The starting design is a nanobody directed at an SDR family NAD(P)-dependent oxidoreductase from Actinomycetes, and it sits against a largely helical patch using all three CDRs and part of its framework. All structures are predicted, and every effect comes from comparing computed interfaces rather than from measurement. Residues are numbered sequentially along each chain, not by an antibody scheme.

Target: MKIEGASSIVTGGAGGFGEAMVRRLVGAGSKVVIAGLAEDRGKALADYLGDAARFVLTDVTNEESVGAAVAAASELGPLRVAVIVHGGPAAGAQPQWRALPACDL

Starting binder: EVQLVESGGGLVQPGGSLRLSCAASGVTSSDFDSGWFRQAPGKGREFVATHLVIEGSVRTNYADSVKGRFTISRDNAGNSVYLQMNSLRAEDTAVYYCLFKSVGYYSVSGSKSYWGQGTQVTVSS

Computed backbone of the complex, before any changes:
């Protein structure tokens, strides 16, 4: 899947696994929206990563909030990737992600 | 084991210049981000400038408050990082800390940040 020039959303992106995922997507050429409720950490990470990343306060249980995050990502480029960071750093566990049909959001 | 030593701070008048240096020892990899943070009296530590190393590519990032005035650089080996500070203002007064940071892909404990002891920069008439 080609993501140069695209945008991505990472929910839970301000955590340890989230930061690694954000940096991986940035390295693949994507702009990234860090979406979540951890505003202080999310903004700090976005500032640290610069133009490649942007924080959007997002409640994933709220339809309007998710819509705002999608709109923000779409401003950065065609949204091609959504990563949902859930589950802890249990032994062997890794964040899961799924490609979303961003063209119809 | 990783040790960072900052130098180059001092007292300077507004509009003046300083150059900060950070020498790292014990760094065994070129995959570290390297850069500068600062802490003004009564404030938290804030980002200033960094070389980000993402997937083997180096990116330079600056805080908005210093863009156009400060320039980060590093030597070829990546063991020293520098901050050229021009057009200094009173609000630049702070203790400046260098940072070397790594982020692992597969472990929550793979991220490690190493900080220097700090060097004082004072901008005053």
């Amino acid at each position: 899947m080609k993501i140069e020039g695209a945008s991505s959303i990472v929910t839970g992106g301000a955590g340890g696994f989230g930061e690694a995922m954000v940096r991986r997507l940035v390295g693949a050429g994507s702009k990234v929206v860090i979406a979540g409720l951890a505003e202080d950490r999310g903004k700090a990470l976005a500032d640290y990563l610069g133009d490649a990343a942007r924080f959007v306060l997002t409640d994933v249980t709220n339809e309007e909030s998710v819509g705002a995050a999608v709109a923000a990502a779409s401003e950065l480029g065609p949204l091609r990737v959504a990563v949902i960071v859930h589950g802890g750093p249990a032994a062997g566990a890794q964040p899961q992600w799924r490609a979303l049909p961003a063209c119809d959001l | 084991e990783v040790q960072l030593v900052e130098s180059g701070g001092g007292l300077v008048q507004p509009g003046g210049s300083l150059r900060l240096s950070c020498a790292a020892s014990g760094v065994t990899s070129s995959d570290f981000d390297s850069g500068w943070f600062r802490q003004a009296p009564g404030k938290g530590r804030e980002f200033v400038a960094t070389h980000l190393v993402i997937e083997g590519s180096v990116r330079t990032n600056y805080a908005d408050s210093v863009k156009g005035r400060f320039t980060i650089s590093r030597d070829n080996a990546g063991n020293s990082v520098y901050l050229q500070m021009n057009s200094l203002r009173a609000e630049d007064t702070a203790v400046y800390y260098c940072l070397f940071k790594s982020v692992g892909y597969y472990s929550v404990s793979g991220s490690k940040s190493y900080w220097g002891q700090g060097t004082q920069v004072t901008v005053s008439s």

The interface centers on target Y48, surrounded by binder D33, F37, F47, T50, L52 and K101. Binder D33 and K101 also form salt bridges with target R23 and E19, respectively, and framework N61 hydrogen-bonds to the target backbone at D47 and Y48. This design is the initial reference. Edits always name binder residues.

The first candidate is V53->N/V108->F. In CDR2, V53 makes a backbone hydrogen bond to target R23; in CDR3, V108 rests against target F17. Once these edits are introduced, the nanobody becomes a weaker binder in the prediction. N53 keeps the bond, but F108 only grazes F17. The pose shifts, gaining some contacts while binder F37 loses Y48 and N61 loses D47, which may explain the decline.

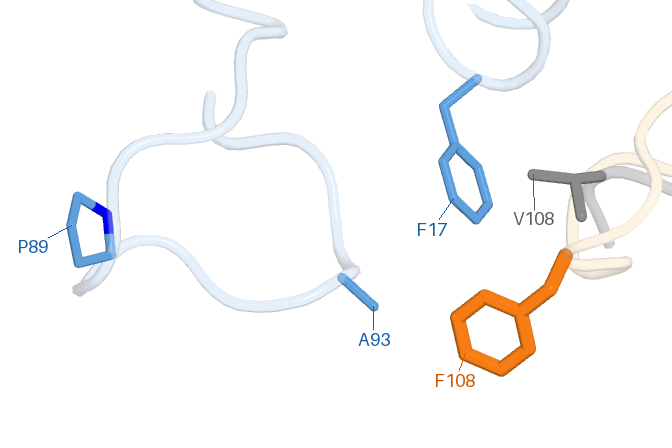
V108->F near target F17, P89 and A93, with the old side chain gray, the new one orange and target residues blue. The close-ups each come from a single predicted structure, whose polar contacts are dashed; the description keeps to bonds found in a majority of the models.

Next is R59->K/Y106->N. R59 in CDR2 hydrogen-bonds to the backbone of target V26, while Y106 in CDR3 brushes target Q94. For this variant, binding probably deteriorates. No reliable pose emerges. Lysine keeps the charge but may lack the reach and geometry of arginine's hydrogen bond.

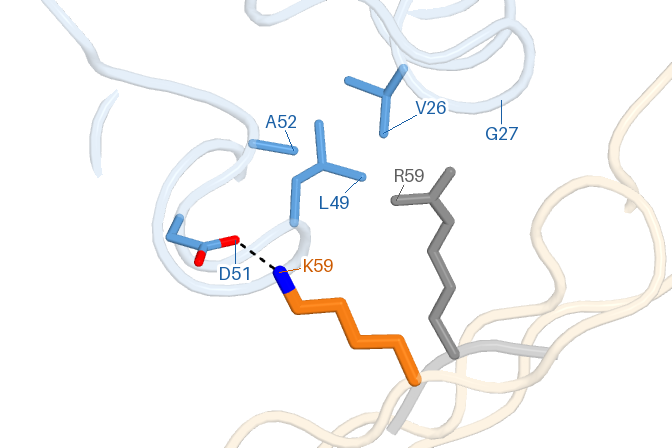
R59->K with target V26, G27, L49, D51 and A52.

R59->K/Y105->N pairs the same lysine with an edit to a CDR3 tyrosine that lightly touches target R24. Relative to the reference, the pair seems to strongly disfavor complex formation. The binder again cannot be placed with confidence. The shared edit casts suspicion on K59, although both candidates also lose a tyrosine.

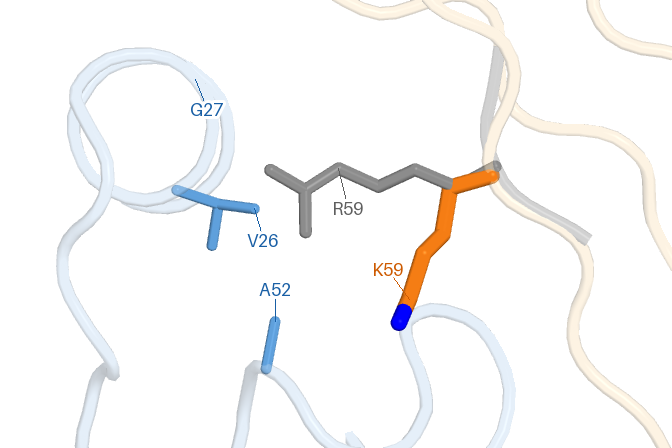
R59->K, overlaid on the reference pose, with target V26, G27 and A52.

D33->K/L99->Q changes the CDR1 aspartate that pairs with target R23 and hydrogen-bonds to Y48, plus a CDR3 leucine at the fringe of Y48. With these edits, predicted binding gets worse. The pose is uncertain, plausibly because a positive charge now faces R23.

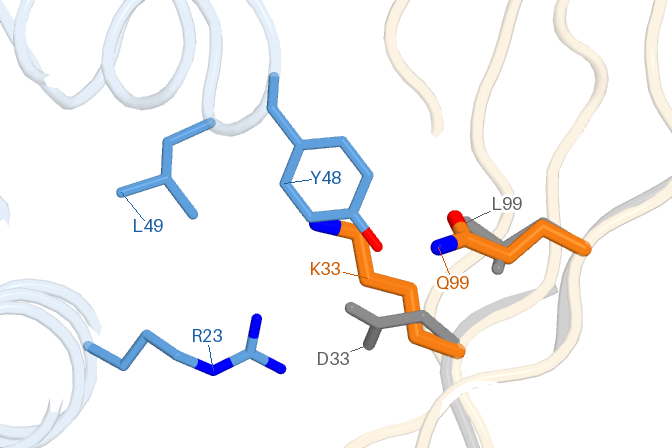
D33->K/L99->Q, overlaid on the reference pose, with target R23, Y48 and L49.

In L52->G/V53->Y/Y105->F, the CDR2 leucine lying against target Y48 and L49 changes along with the residues that meet R23 and R24. The nanobody is predicted to become a much weaker binder. It finds no settled position. Glycine would strip a hydrophobic contact from the center of the site, though the other edits may contribute.

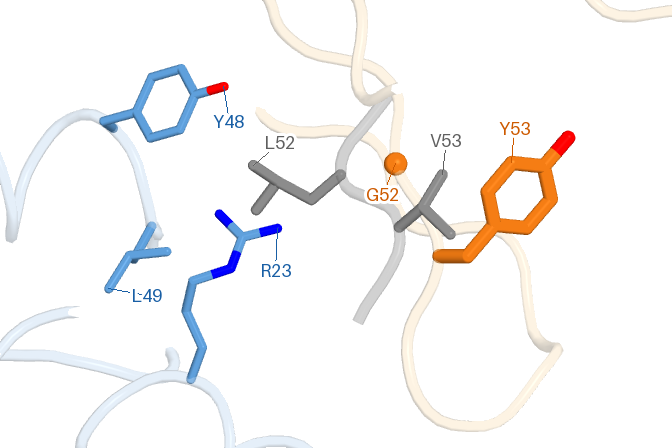
L52->G/V53->Y, overlaid on the reference pose, with target R23, Y48 and L49.

E55->R/L99->S/Y106->G alters a CDR2 contact with target G27 and the light contacts with Y48 and Q94. Binding probably deteriorates sharply. With no dependable pose, the cause is unclear; such modest original contacts do not explain so large a loss.

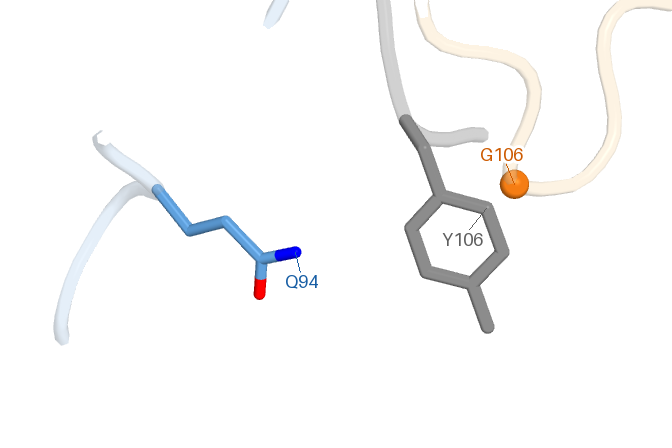
Y106->G, overlaid on the reference pose, with target Q94.

D33->M/T50->V/L52->F edits three residues that all touch target Y48. The combination seems to disfavor complex formation heavily. No trustworthy arrangement results. Methionine cannot reproduce the salt bridge to R23, and phenylalanine may fit poorly in the leucine's space.

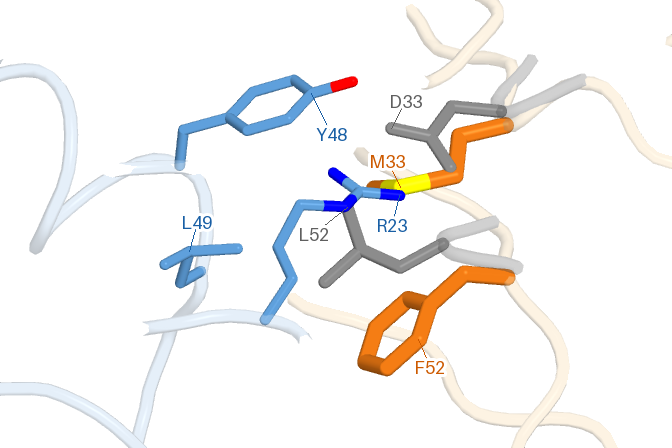
D33->M/L52->F, overlaid on the reference pose, with target R23, Y48 and L49.

L52->Y/K101->R/V103->E changes the leucine again, along with the CDR3 lysine paired with target E19 and a valine skimming target R23. Here, modelled binding gets much worse. The placement is unreliable. Larger side chains at 52 and 101 could crowd Y48, but the three edits cannot be separated.

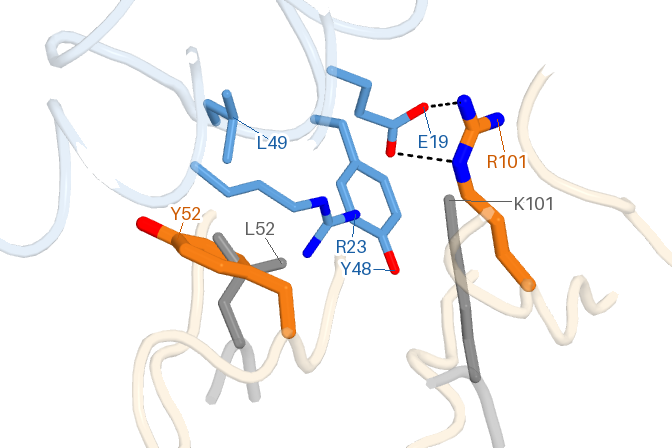
K101->R/L52->Y with target E19, R23, Y48 and L49.

I54->L/E55->G/G104->R replaces CDR2 residues lying against target R23 and G27, plus a CDR3 glycine with no lasting contact. The result is expected to be a weaker binder. Its pose is unresolved. Moving glycines may change both loops' shapes, and the new arginine adds charge near an arginine-bearing helix.

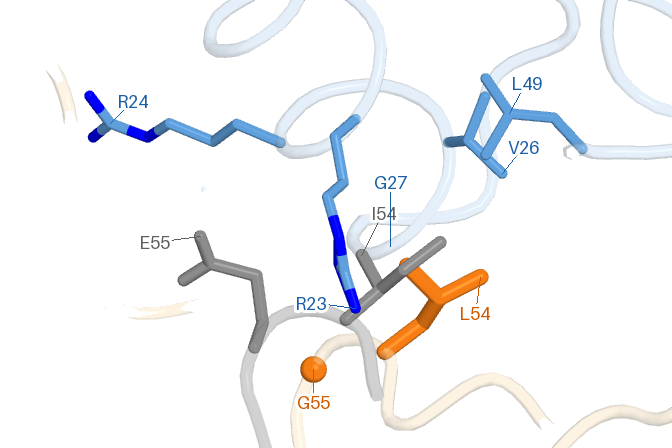
I54->L/E55->G with target R23, R24, V26, G27 and L49.

D33->S/R59->G/Y106->F edits the residues bonded to target R23, Y48 and V26, and the tyrosine beside Q94. Binding probably deteriorates a great deal. No convincing complex forms in the model, likely because two polar anchors disappear together.

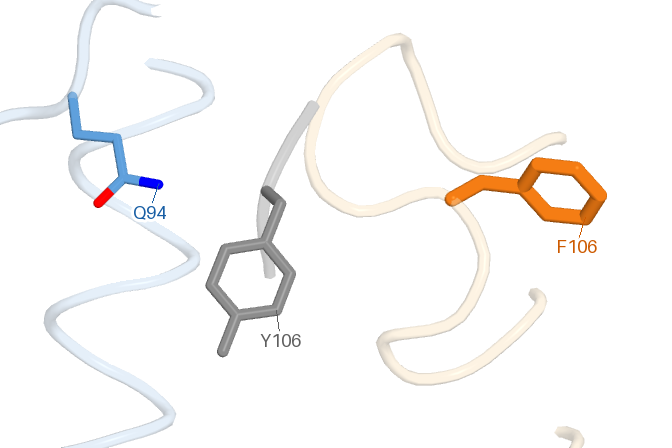
Y106->F, overlaid on the reference pose, with target Q94.

T50->I/V108->F/S113->N changes a CDR2 threonine against target Y48, the valine against F17, and a CDR3 serine with no persistent contact. These edits seem to favor complex formation, and all three carry into the new reference. I50 retains Y48, F108 lies against both F17 and P95, and N113 stays off the target. Extra nonpolar contact is a plausible reason, although F108 did not settle this way alongside N53.

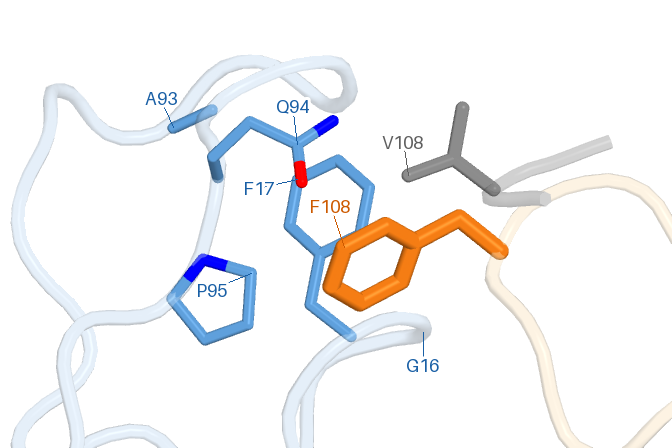
V108->F, with the earlier binder overlaid on the candidate's pose, near target G16, F17, A93, Q94 and P95.

V53->N/Y105->G/Y106->S edits the backbone partner of target R23 and two tyrosines that make no consistent contact in this reference. Predicted binding stays about where it was, so the reference is unchanged. N53 preserves the bond, as a main-chain interaction allows, and G105 and S106 remain unengaged. N53 and F108 can evidently coexist here, so the first candidate's decline may depend on context.

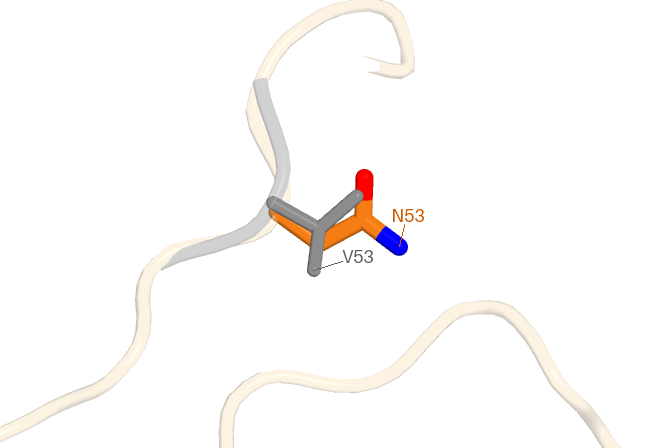
V53->N, with no target residue near enough to draw.

In S29->A/S107->I/S109->D, only S107 in CDR3 starts with a contact, a faint one to target A20. The nanobody becomes a weaker binder in the model. I107 now meets target F17 and M21, while A29 and D109 hold no contact. The contacts do not explain the loss, and more of them need not mean a better design.

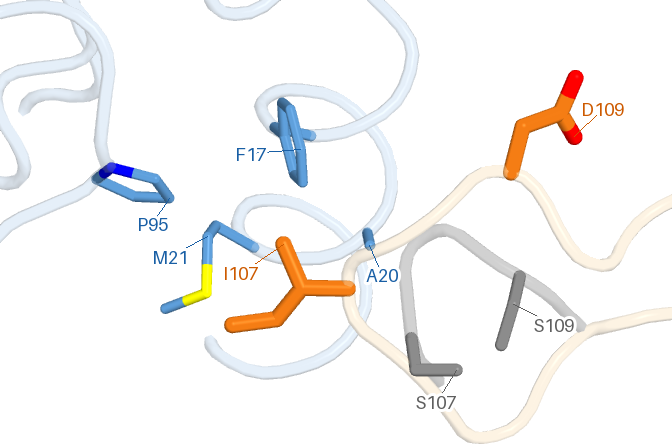
S107->I/S109->D with target F17, A20, M21 and P95.

L52->S/L99->F replaces the leucine against target Y48 and L49 and the one at the edge of Y48. Binding probably deteriorates severely. The pose becomes indeterminate. Serine offers little hydrophobic surface, and the added ring at 99 may disturb the surroundings of Y48.

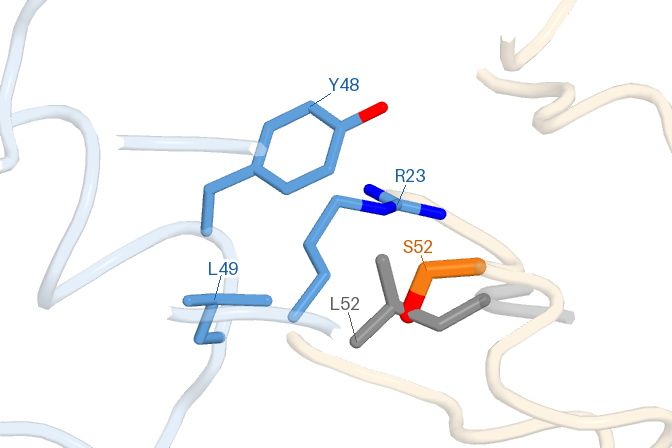
L52->S with target R23, Y48 and L49.

I50->V/I54->Y edits one isoleucine against target Y48 and another that now only skims R23, V26 and G27. The pair seems to favor complex formation, and both edits enter the reference. V50 keeps Y48, and Y54 lies firmly against all three helix residues, while binder E55 loses G27. The broad ring probably covers this surface better, though it is not tested alone. V50's presence here also suggests that the earlier D33->M/T50->V/L52->F loss came from its partners.

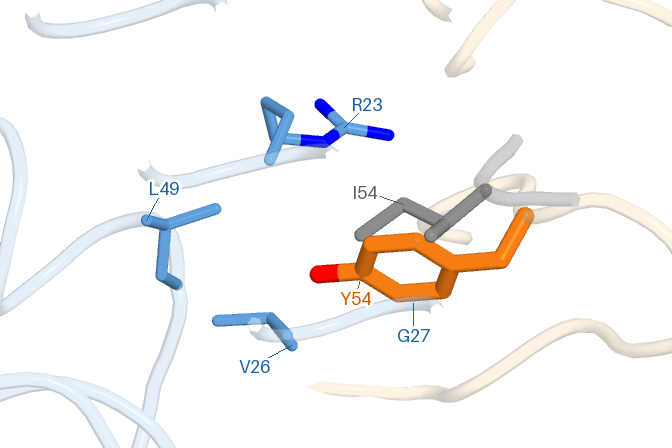
I54->Y with target R23, V26, G27 and L49.

L52->Q/Y105->F/G110->E changes the central leucine, a tyrosine now resting on target R24, and a CDR3 glycine just reaching target G16. Computed binding gets worse. Q52 retains Y48 and L49 and adds a hydrogen bond to the Y48 backbone, F105 loosens from R24, and E110 presses against G16. The new bond may not repay burying a polar amide, and the weaker R24 contact could also matter.

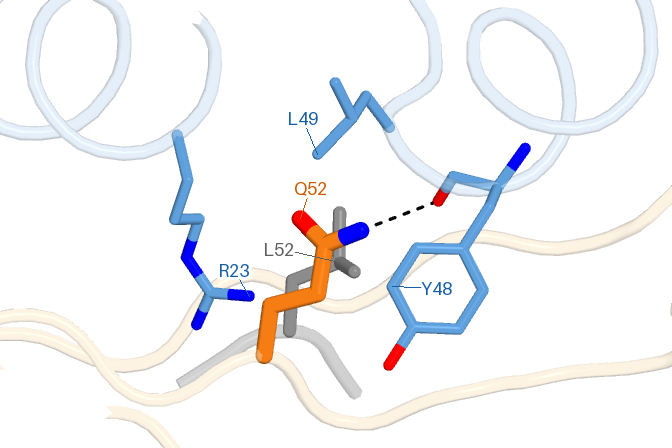
L52->Q with target R23, Y48 and L49.

D33->S/S107->V/G110->T edits the aspartate bonded to target R23 and Y48, a currently unengaged serine, and the glycine beside G16. The nanobody is predicted to become a far weaker binder. No pose is well supported. Loss of the salt bridge is a likely cause, consistent with every other replacement of D33.

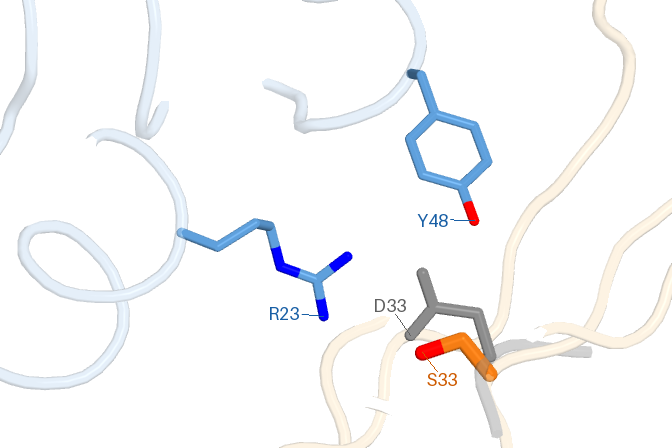
D33->S, overlaid on the reference pose, with target R23 and Y48.

The best design overall carries T50->V/I54->Y/V108->F/S113->N. Its predicted binding is much better than that of the start, although confidence in the modelled interface is only moderate.

Final binder: EVQLVESGGGLVQPGGSLRLSCAASGVTSSDFDSGWFRQAPGKGREFVAVHLVYEGSVRTNYADSVKGRFTISRDNAGNSVYLQMNSLRAEDTAVYYCLFKSVGYYSFSGSKNYWGQGTQVTVSS

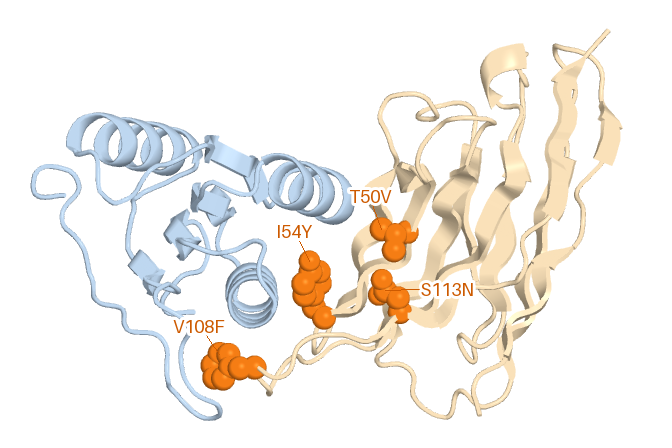
The whole final complex, with the target pale blue, the binder pale orange and side chains that differ from the start as orange spheres.

The predictions favor a binder that encloses target Y48 with aromatic F37 and F47, a branched nonpolar residue at 50 and leucine at 52. Around that core they favor keeping the polar anchors: acidic D33 for target R23 and Y48, K101 for E19, and R59 and N61 for the target backbone. At the edges, the best design places tyrosine at 54 across target R23, V26 and G27, phenylalanine at 108 against F17 and P95, and V103 and Y105 against R23 and R24. Position 53 binds through its backbone and can accept asparagine.

The predictions argue against removing or reversing the charge at 33, shortening R59, or making 52 smaller, aromatic or polar. Every candidate that changes one of those positions fares worse, although each carries other edits, so the contribution of any single residue remains an inference.